# Side-chain substitutions in a minibinder against a bacterial PDZ domain-containing protein

The site on this bacterial PDZ domain-containing protein posed a problem of mixed chemistry: largely nonpolar strands lay beside loops in which acidic and hydrophobic residues sat close together. A helical minibinder of 63 residues had to accommodate both surfaces.

Target sequence: MDMFMGRVETEGEGTGIVIDDQGHILTNYHVISGAEVVSVYAEDGRERSARVIYGDPATDIAILEVEDTEGLVPLVLGDSDAMEVGDPVIAMGNALGLDETSPTVSVGIVSALDRTIETDQAVLEDLIQTDAAINAGNSGGPLLNAAGEVIGINTAIASGAENIGFSISINSVSEEIAQALSGVGVPFIGVTTIANSEELAARYRLATSEGLIVTSVLPTGPAVEAGVEAGDIILAVDGEEVSSIEQLDAAVETTGAGGTLTFTIQRGRSTGDLDVQVAER

Starting binder: MTEEEEEKRKEEILQVLLRAGKRMAKNPNPKLRRQFAKYILHYMEEEGFSEERIEEFKEIFKR

The two are predicted to dock like this:
């Protein structure tokens, strides 16, 4: 049985896309956020435990890894920059229903390109607008061109009006995906951060405008095990003040898998240290 | 939606599916071709496409 997408089981609904022959599954961040356990079910009905190897709430992208690749068939990533308004698209999903062999399909056209949509959680950029039905069931699943290539990732958090759905253009996240995949075996801690600012501190009533705001913590991994939480502000790493994502990445790389980083964290009005053990992706 | 509007929409969808099927049938990966065809055929059955239209789609992959 050949399967190029699967149901991502968390507390919510969602679909994932098989993107290579090494067990990597592309999905939305919101499909897996807050989950303690992530599982993938394909049409063979087998439960595949998944670990989250990448997640970014700003782009609403996550990448999962499963060890059991038997029967999984990757879709080919296409060129979303080649799409034009009026081009046909096919949205697919495989969310849980009564019939696990009954994937969902919706068909439409590209209604608009390069859309930016502000939600309560994020500002999503580089969206493809379509009249194909996009809902929680096909969120994280593929938007395909007429050649069956992935040109977008369906996202339900931006989709709410009838006949107006959104997918994240695949080209807008292709470097992000490639970096995440090339990082297998690379030292990591499992956080996503943004640089803090006076604007962000005012908007969210933060105690400081400095450091890196933790926007997400992978549900499995070193950061969550160390007690890092979304909303924490990393002020320093191993006693050195940090103000850029590059500084954090360099510290993780230099320390290496098996080493320990000490984060100085602002959480609300309190400051404290957490020891984060660097792992291998 | 009226019944007439629904039938026009189905015909538009059919043309998209046939076009996608013809392109997918040329894809060198036989596993991908089979799975794509399976999903589309299931969708067409669930949406109540006629046997004639379903067979038309199937013919694309017999070559």
């Amino acid at each position: 049985m050949d399967m190029f997408m699967g149901r991502v089981e968390t507390e919510g609904e969602g679909t994932g896309i098989v993107i290579d022959d090494q067990g990597h599954i592309l999905t939305n961040y919101h499909v897996i956020s807050g989950a303690e356990v992530v599982s993938v079910y394909a049409e063979d009905g087998r439960e595949r435990s998944a670990r989250v190897i990448y997640g970014d709430p700003a782009t609403d992208i996550a990448i999962l890894e499963v060890e059991d690749t038997e029967g999984l068939v990757p879709l080919v990533l296409g060129d979303s920059d080649a799409m034009e308004v009026g081009d046909p698209v096919i949205a697919m999903g495989n969310a849980l229903g009564l019939d696990e062999t009954s994937p969902t399909v919706s068909v439409g056209i590209v209604s608009a390109l390069d859309r930016t949509i502000e939600t309560d959680q994020a500002v999503l950029e580089d969206l493809i607008q379509t009249d194909a039905a996009i809902n929680a069931g096909n969120s994280g699943g593929p938007l395909l061109n007429a050649a069956g290539e992935v040109i977008g990732i369906n996202t339900a958090i931006a989709s709410g009006a009838e006949n107006i759905g959104f997918s994240i253009s695949i080209n807008s996240v292709s470097e992000e995906i490639a970096q995440a995949l090339s990082g297998v075996g690379v030292p990591f801690i499992g956080v996503t951060t943004i640089a803090n600012s006076e604007e962000l501190a005012a908007r969210y009533r933060l105690a400081t405008s400095e450091g890196l705001i933790v926007t997400s913590v992978l549900p499995t991994g070193p950061a969550v095990e160390a007690g890092v939480e979304a909303g924490d502000i990393i002020l320093a790493v191993d006693g050195e003040e940090v103000s850029s994502i590059e500084q954090l990445d360099a510290a993780v790389e230099t320390t290496g898998a098996g080493g320990t980083l000490t984060f100085t964290i602002q959480r609300g009005r309190s400051t404290g240290d957490l020891d984060v053990q660097v792992a291998e992706r | 939606m009226t019944e007439e509007e629904e039938e026009k929409r189905k015909e538009e969808i059919l043309q998209v599916l046939l076009r996608a099927g013809k392109r997918m049938a040329k894809n060198p990966n036989p596993k991908l071709r089979r799975q794509f065809a399976k999903y589309i055929l299931h969708y067409m059955e669930e949406e109540g496409f006629s046997e004639e239209r379903i067979e038309e789609f199937k013919e694309i992959f017999k070559r």

All structures and binding effects described here came from a structure prediction model, and none was tested in the laboratory.

Binder helix 1 initially ran along target P88, V107 and A146 to G148. Helix 2 covered the target's N-terminal residues, E43, V73 and a strand surface that included M92, V105 and L144. Each design was built on and compared with the best one so far, called the reference.

## Q35L/Y43F

Q35L/Y43F, both in helix 2, raised predicted affinity greatly over the starting binder. Q35 had touched target F4 and hydrogen-bonded to E43. L35 gave up that bond and lay against target D2, M3, F4 and V73, while F43 kept the tyrosine's contact with target V105. Better nonpolar burial was a plausible cause, although neither substitution was tested alone. This design became the reference.

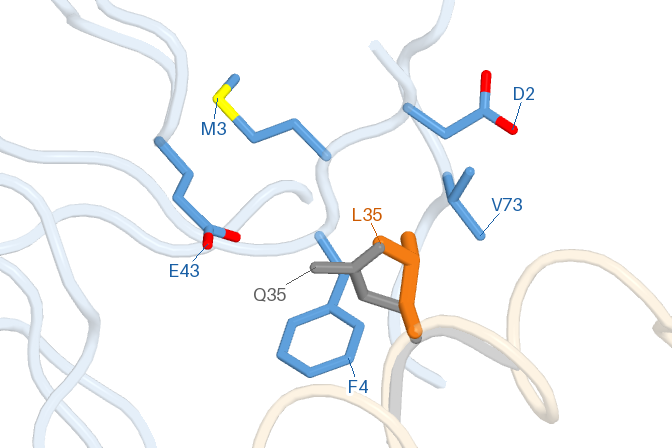
Q35L beside target D2, M3, F4, E43 and V73, with the old side chain gray, the new one orange and target residues blue. Here and below, any dashes link polar atoms that lie close in one sampled model; a bond that most other predictions lack is treated as absent in the text.

## L35S/K62E

The L35S/K62E design ranked lower and was set aside. Serine hydrogen-bonded to the backbone of target D2 but no longer reached M3 or V73. Binder K31 also lost a salt bridge to target D2, and binder F36 lost contact with target M92, although binder V16 gained target I90. Loop position 62 made no stable contact in either form, so reduced packing at 35 seemed the likelier cause.

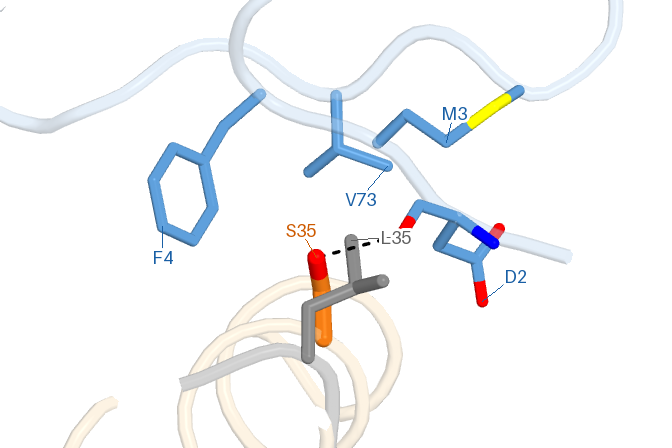
L35S with target D2, M3, F4 and V73.

## V16I

V16I, in helix 1, was predicted to strengthen binding. Isoleucine retained the contacts with target P88 and V107, and binder F43 now reached V107 as well. The extra carbon may have filled this nonpolar patch more closely. The substitution was carried forward.

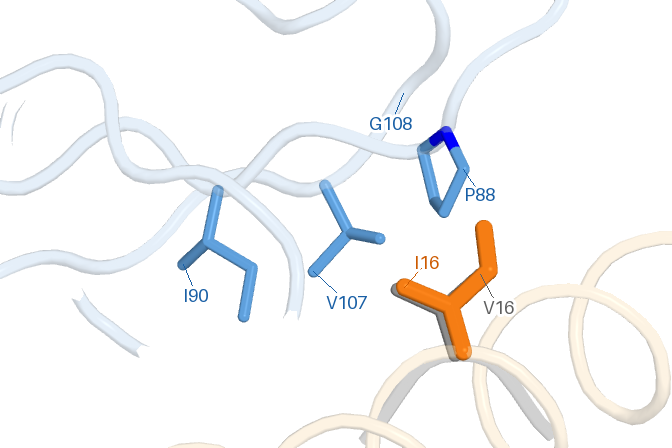
V16I with target P88, I90, V107 and G108.

## F36Y/Y39L

Predicted affinity fell sharply with F36Y/Y39L, and the pair was discarded. In the reference, F36 lay against target M92 and L144, while Y39 spanned target F4, M5, M92 and P103. The variant could not be placed reliably, so its contacts were unknown. Leucine may have been too small to replace the ring at 39, but this design did not separate the two helix 2 substitutions.

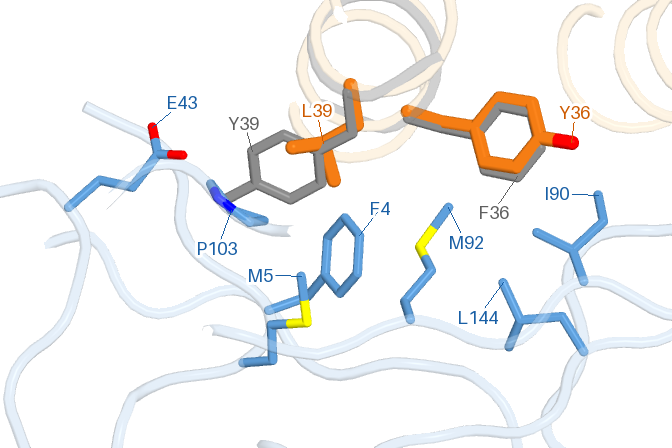
F36Y and Y39L among target F4, M5, M92, P103 and L144.

## L17M/M24K

L17M/M24K, in helix 1, ranked far lower, leaving the reference unchanged. L17 had only grazed target I90 and V107, and M24 had rested on target G148. No dependable binding geometry emerged. A charge beside the target strand, or altered packing around position 17, could have been responsible.

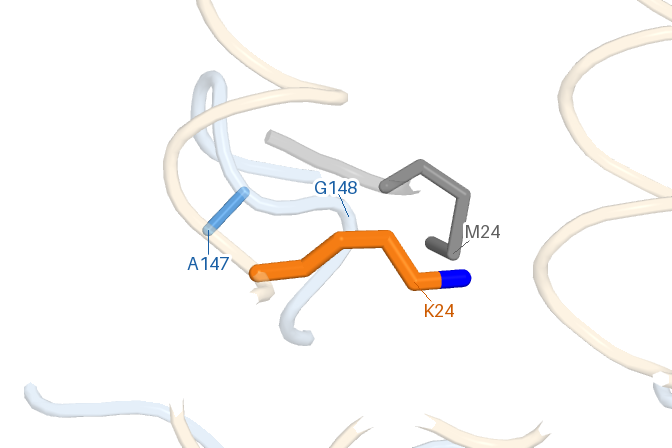
M24K near target A147 and G148, with the variant overlaid on the earlier design's pose.

## R23E/K31L

The R23E/K31L pair was predicted to diminish binding substantially and was not kept. In helix 1, E23 still touched target A146 but lost A147. In helix 2, L31 remained against target D2 and V73 but could not form the lysine's salt bridge to D2. A new hydrogen bond from binder Y39 to target E43 apparently did not compensate. Both substitutions made the binder more negative, which probably suited this acidic target poorly.

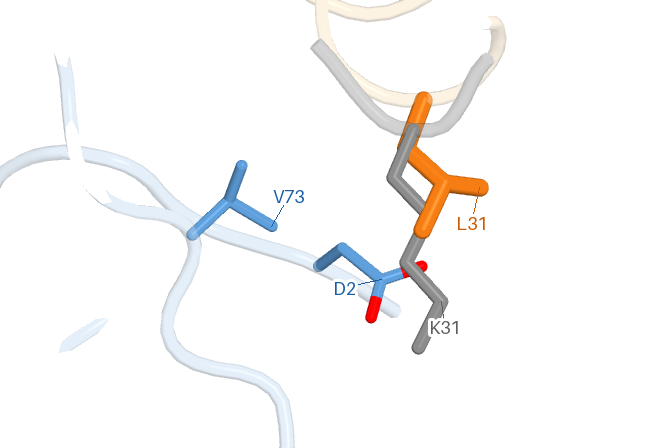
K31L beside target D2 and V73.

## I16N/L17M

With I16N/L17M, predicted affinity fell steeply, and the reference stood. I16 had covered target P88 and V107, whereas the variant's position on the target was uncertain. A polar amide would plausibly be costly to bury on that patch. However, L17M had now appeared in two much lower-ranked designs, and its contribution could not be excluded.

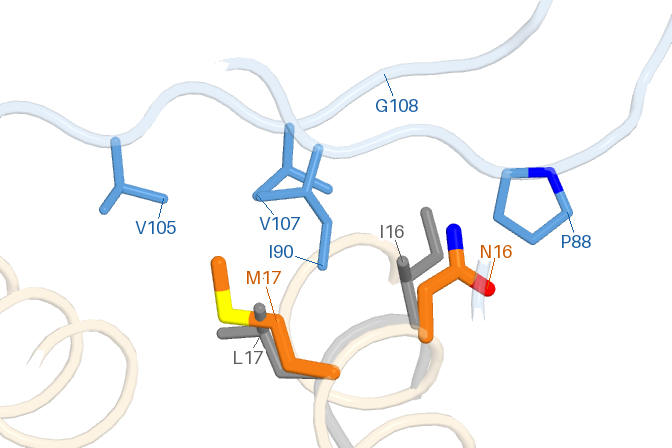
I16N and L17M overlaid on the earlier design's pose, near target P88, I90, V105 and V107.

## L32Y

L32Y, in helix 2, was predicted to weaken binding and was dropped. Leucine had contacted target F4 and V73. Tyrosine kept F4, exchanged V73 for L75 and hydrogen-bonded to the backbone of target G148. The contacts alone did not explain the decline, though the larger ring may have fitted less comfortably.

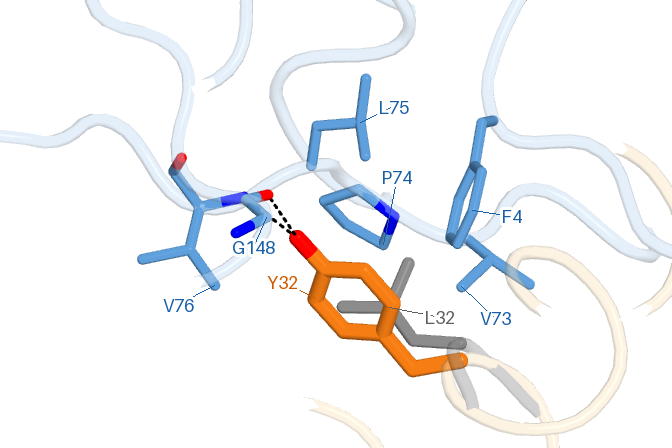
L32Y among target F4, V73, L75 and G148.

## L35A

The single substitution L35A ranked far below the reference, so leucine was retained. Its side chain had reached target D2, M3, F4 and V73, and with only a methyl group there the model found no convincing complex. This isolated position 35 and suggested that its nonpolar bulk helped anchor helix 2.

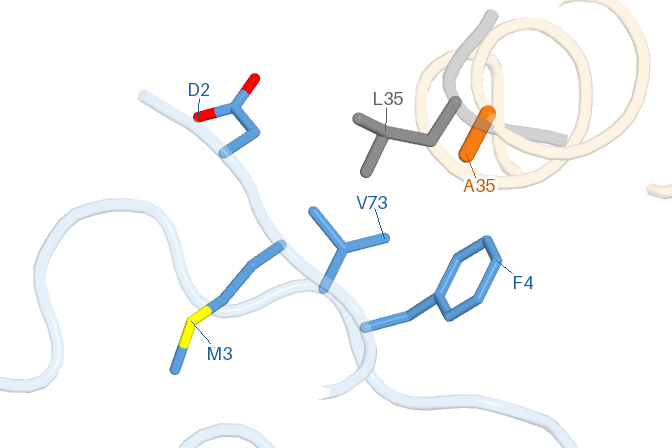
L35A overlaid on the earlier design's pose, beside target D2, M3, F4 and V73.

## R19E/F36Y

Predicted affinity rose with R19E/F36Y, which became the reference. In helix 1, R19 had marginally contacted target P88 and A146, and E19 made no persistent contact. Y36 occupied the phenylalanine's place against target M92 and L144. These similar contacts offered no clear explanation, and neither substitution could be credited alone. Tyrosine was nevertheless tolerated at 36 here, which pointed toward Y39L as the likelier liability in F36Y/Y39L.

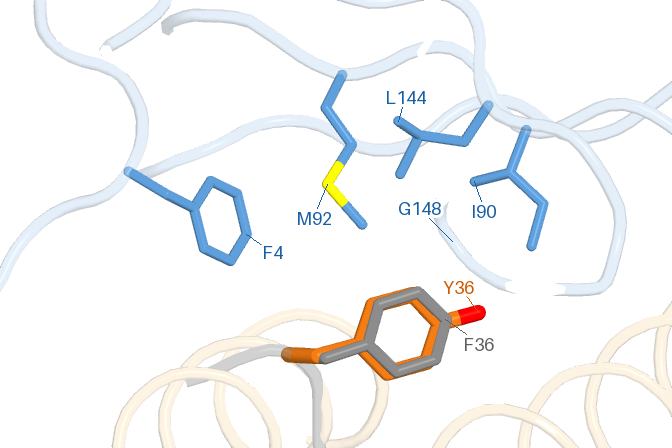
F36Y with target F4, I90, M92, L144 and G148.

## N29Y

N29Y, in a binder loop, was predicted to weaken binding markedly and was not adopted. Asparagine had brushed target V73, while tyrosine found no lasting partner. Binder R9 also lost its hydrogen bond to the backbone of target V107. The small local change hardly explained so large an effect, but the asparagine may have shaped the loop that orients the helices.

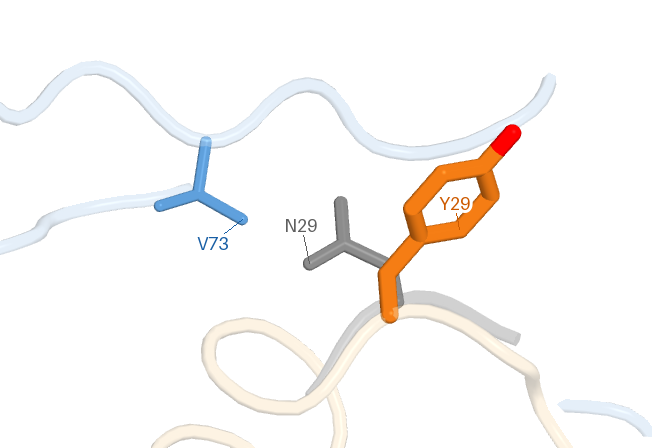
N29Y near target V73.

## K38N/F43I

K38N/F43I, in helix 2, ranked much lower and was rejected. K38 had formed a salt bridge with target E43, and F43 had covered target V105 and V107. The variant gave no trustworthy arrangement to inspect. Loss of the charge pair, of the broad aromatic surface, or of both could have accounted for the result.

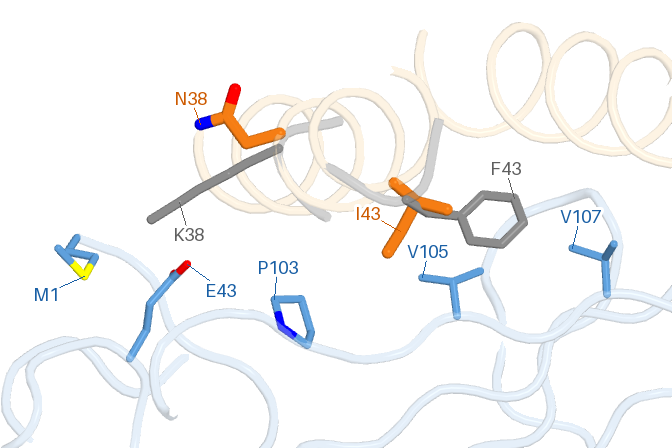
K38N and F43I with target M1, E43, P103, V105 and V107.

## L35M/F43K

L35M/F43K produced a large fall in predicted affinity, and neither substitution was kept. M35 preserved contacts with target D2, M3 and F4 but lost V73. K43 touched target V105 and hydrogen-bonded to its backbone, yet no longer reached V107. Binder I40 also lost target V105, while binder L17 gained target V107. A charge on the valine patch was a plausible cost, possibly compounded by a poorer fit at 35.

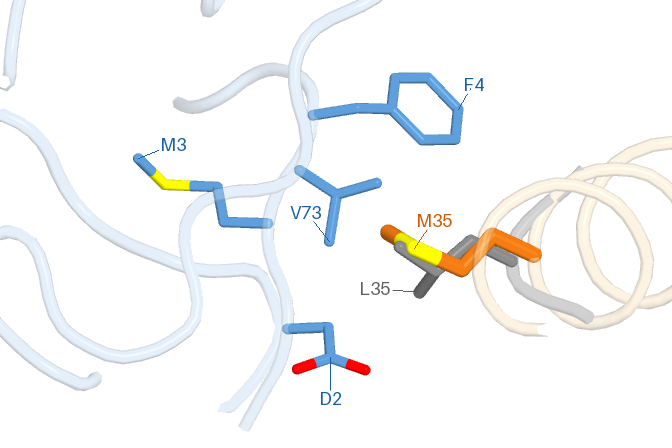
L35M beside target D2, M3, F4 and V73.

## I13M/Y36A

The I13M/Y36A design was predicted to diminish binding severely and was discarded. I13, in helix 1, had sat on target V107, and Y36 on target M92 and L144. The new complex was too uncertain for contacts to be assigned. Removing the ring probably left a gap in the interface, although an effect of I13M remained possible.

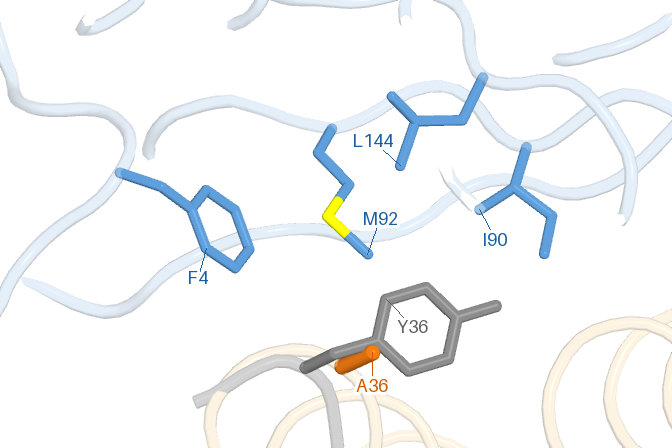
Y36A overlaid on the earlier design's pose, with target F4, I90, M92 and L144.

## I13S/L35R

I13S/L35R ranked lower and did not replace the reference. S13 still touched target V107. R35 kept target F4, hydrogen-bonded to the D2 backbone and formed a salt bridge with E43, but lost M3 and V73. Binder R9 gained a hydrogen bond to the backbone of target D131, and binder L17 gained contact with target V107. The added interactions may have only partly offset the loss of two hydrophobic side chains.

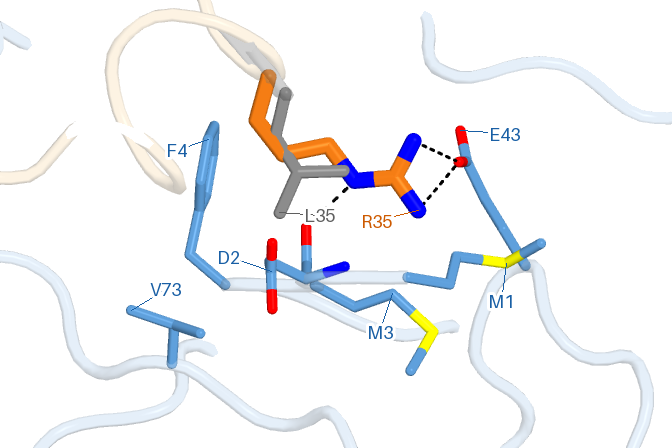
L35R among target D2, M3, F4, E43 and V73.

## The final design and the target's preferences

The best design overall was the one obtained with R19E/F36Y. It carried V16I/R19E/Q35L/F36Y/Y43F, ranked far above the starting binder and had a confidently predicted interface.

Final binder: MTEEEEEKRKEEILQILLEAGKRMAKNPNPKLRRLYAKYILHFMEEEGFSEERIEEFKEIFKR

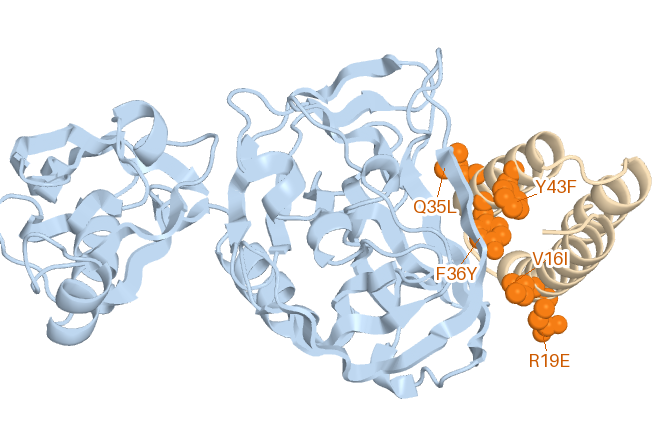
The final complex, with the target pale blue, the binder pale orange and side chains that differ from the start as orange spheres.

The predictions favored broad nonpolar coverage by both binder helices. The clearest evidence, from single substitutions, supported isoleucine at 16 against target P88 and V107, leucines at 32 and 35 against target F4 and V73, and asparagine at loop position 29. Paired substitutions suggested, less directly, a need for aromatic residues at 36 and 39 around target M92, phenylalanine at 43 over target V105 and V107, and isoleucine at 13. Around this core, the favored design retained K31 and K38 opposite target D2 and E43, R23 and M24 along target A146 to G148, and the untested R9 at the backbone of target V107.

The predictions disfavored designs that shrank the core side chains, made them polar or charged, enlarged position 32 to tyrosine, or removed the salt-bridging lysines. New hydrogen bonds and salt bridges did not rescue designs that gave up the reference's nonpolar contacts.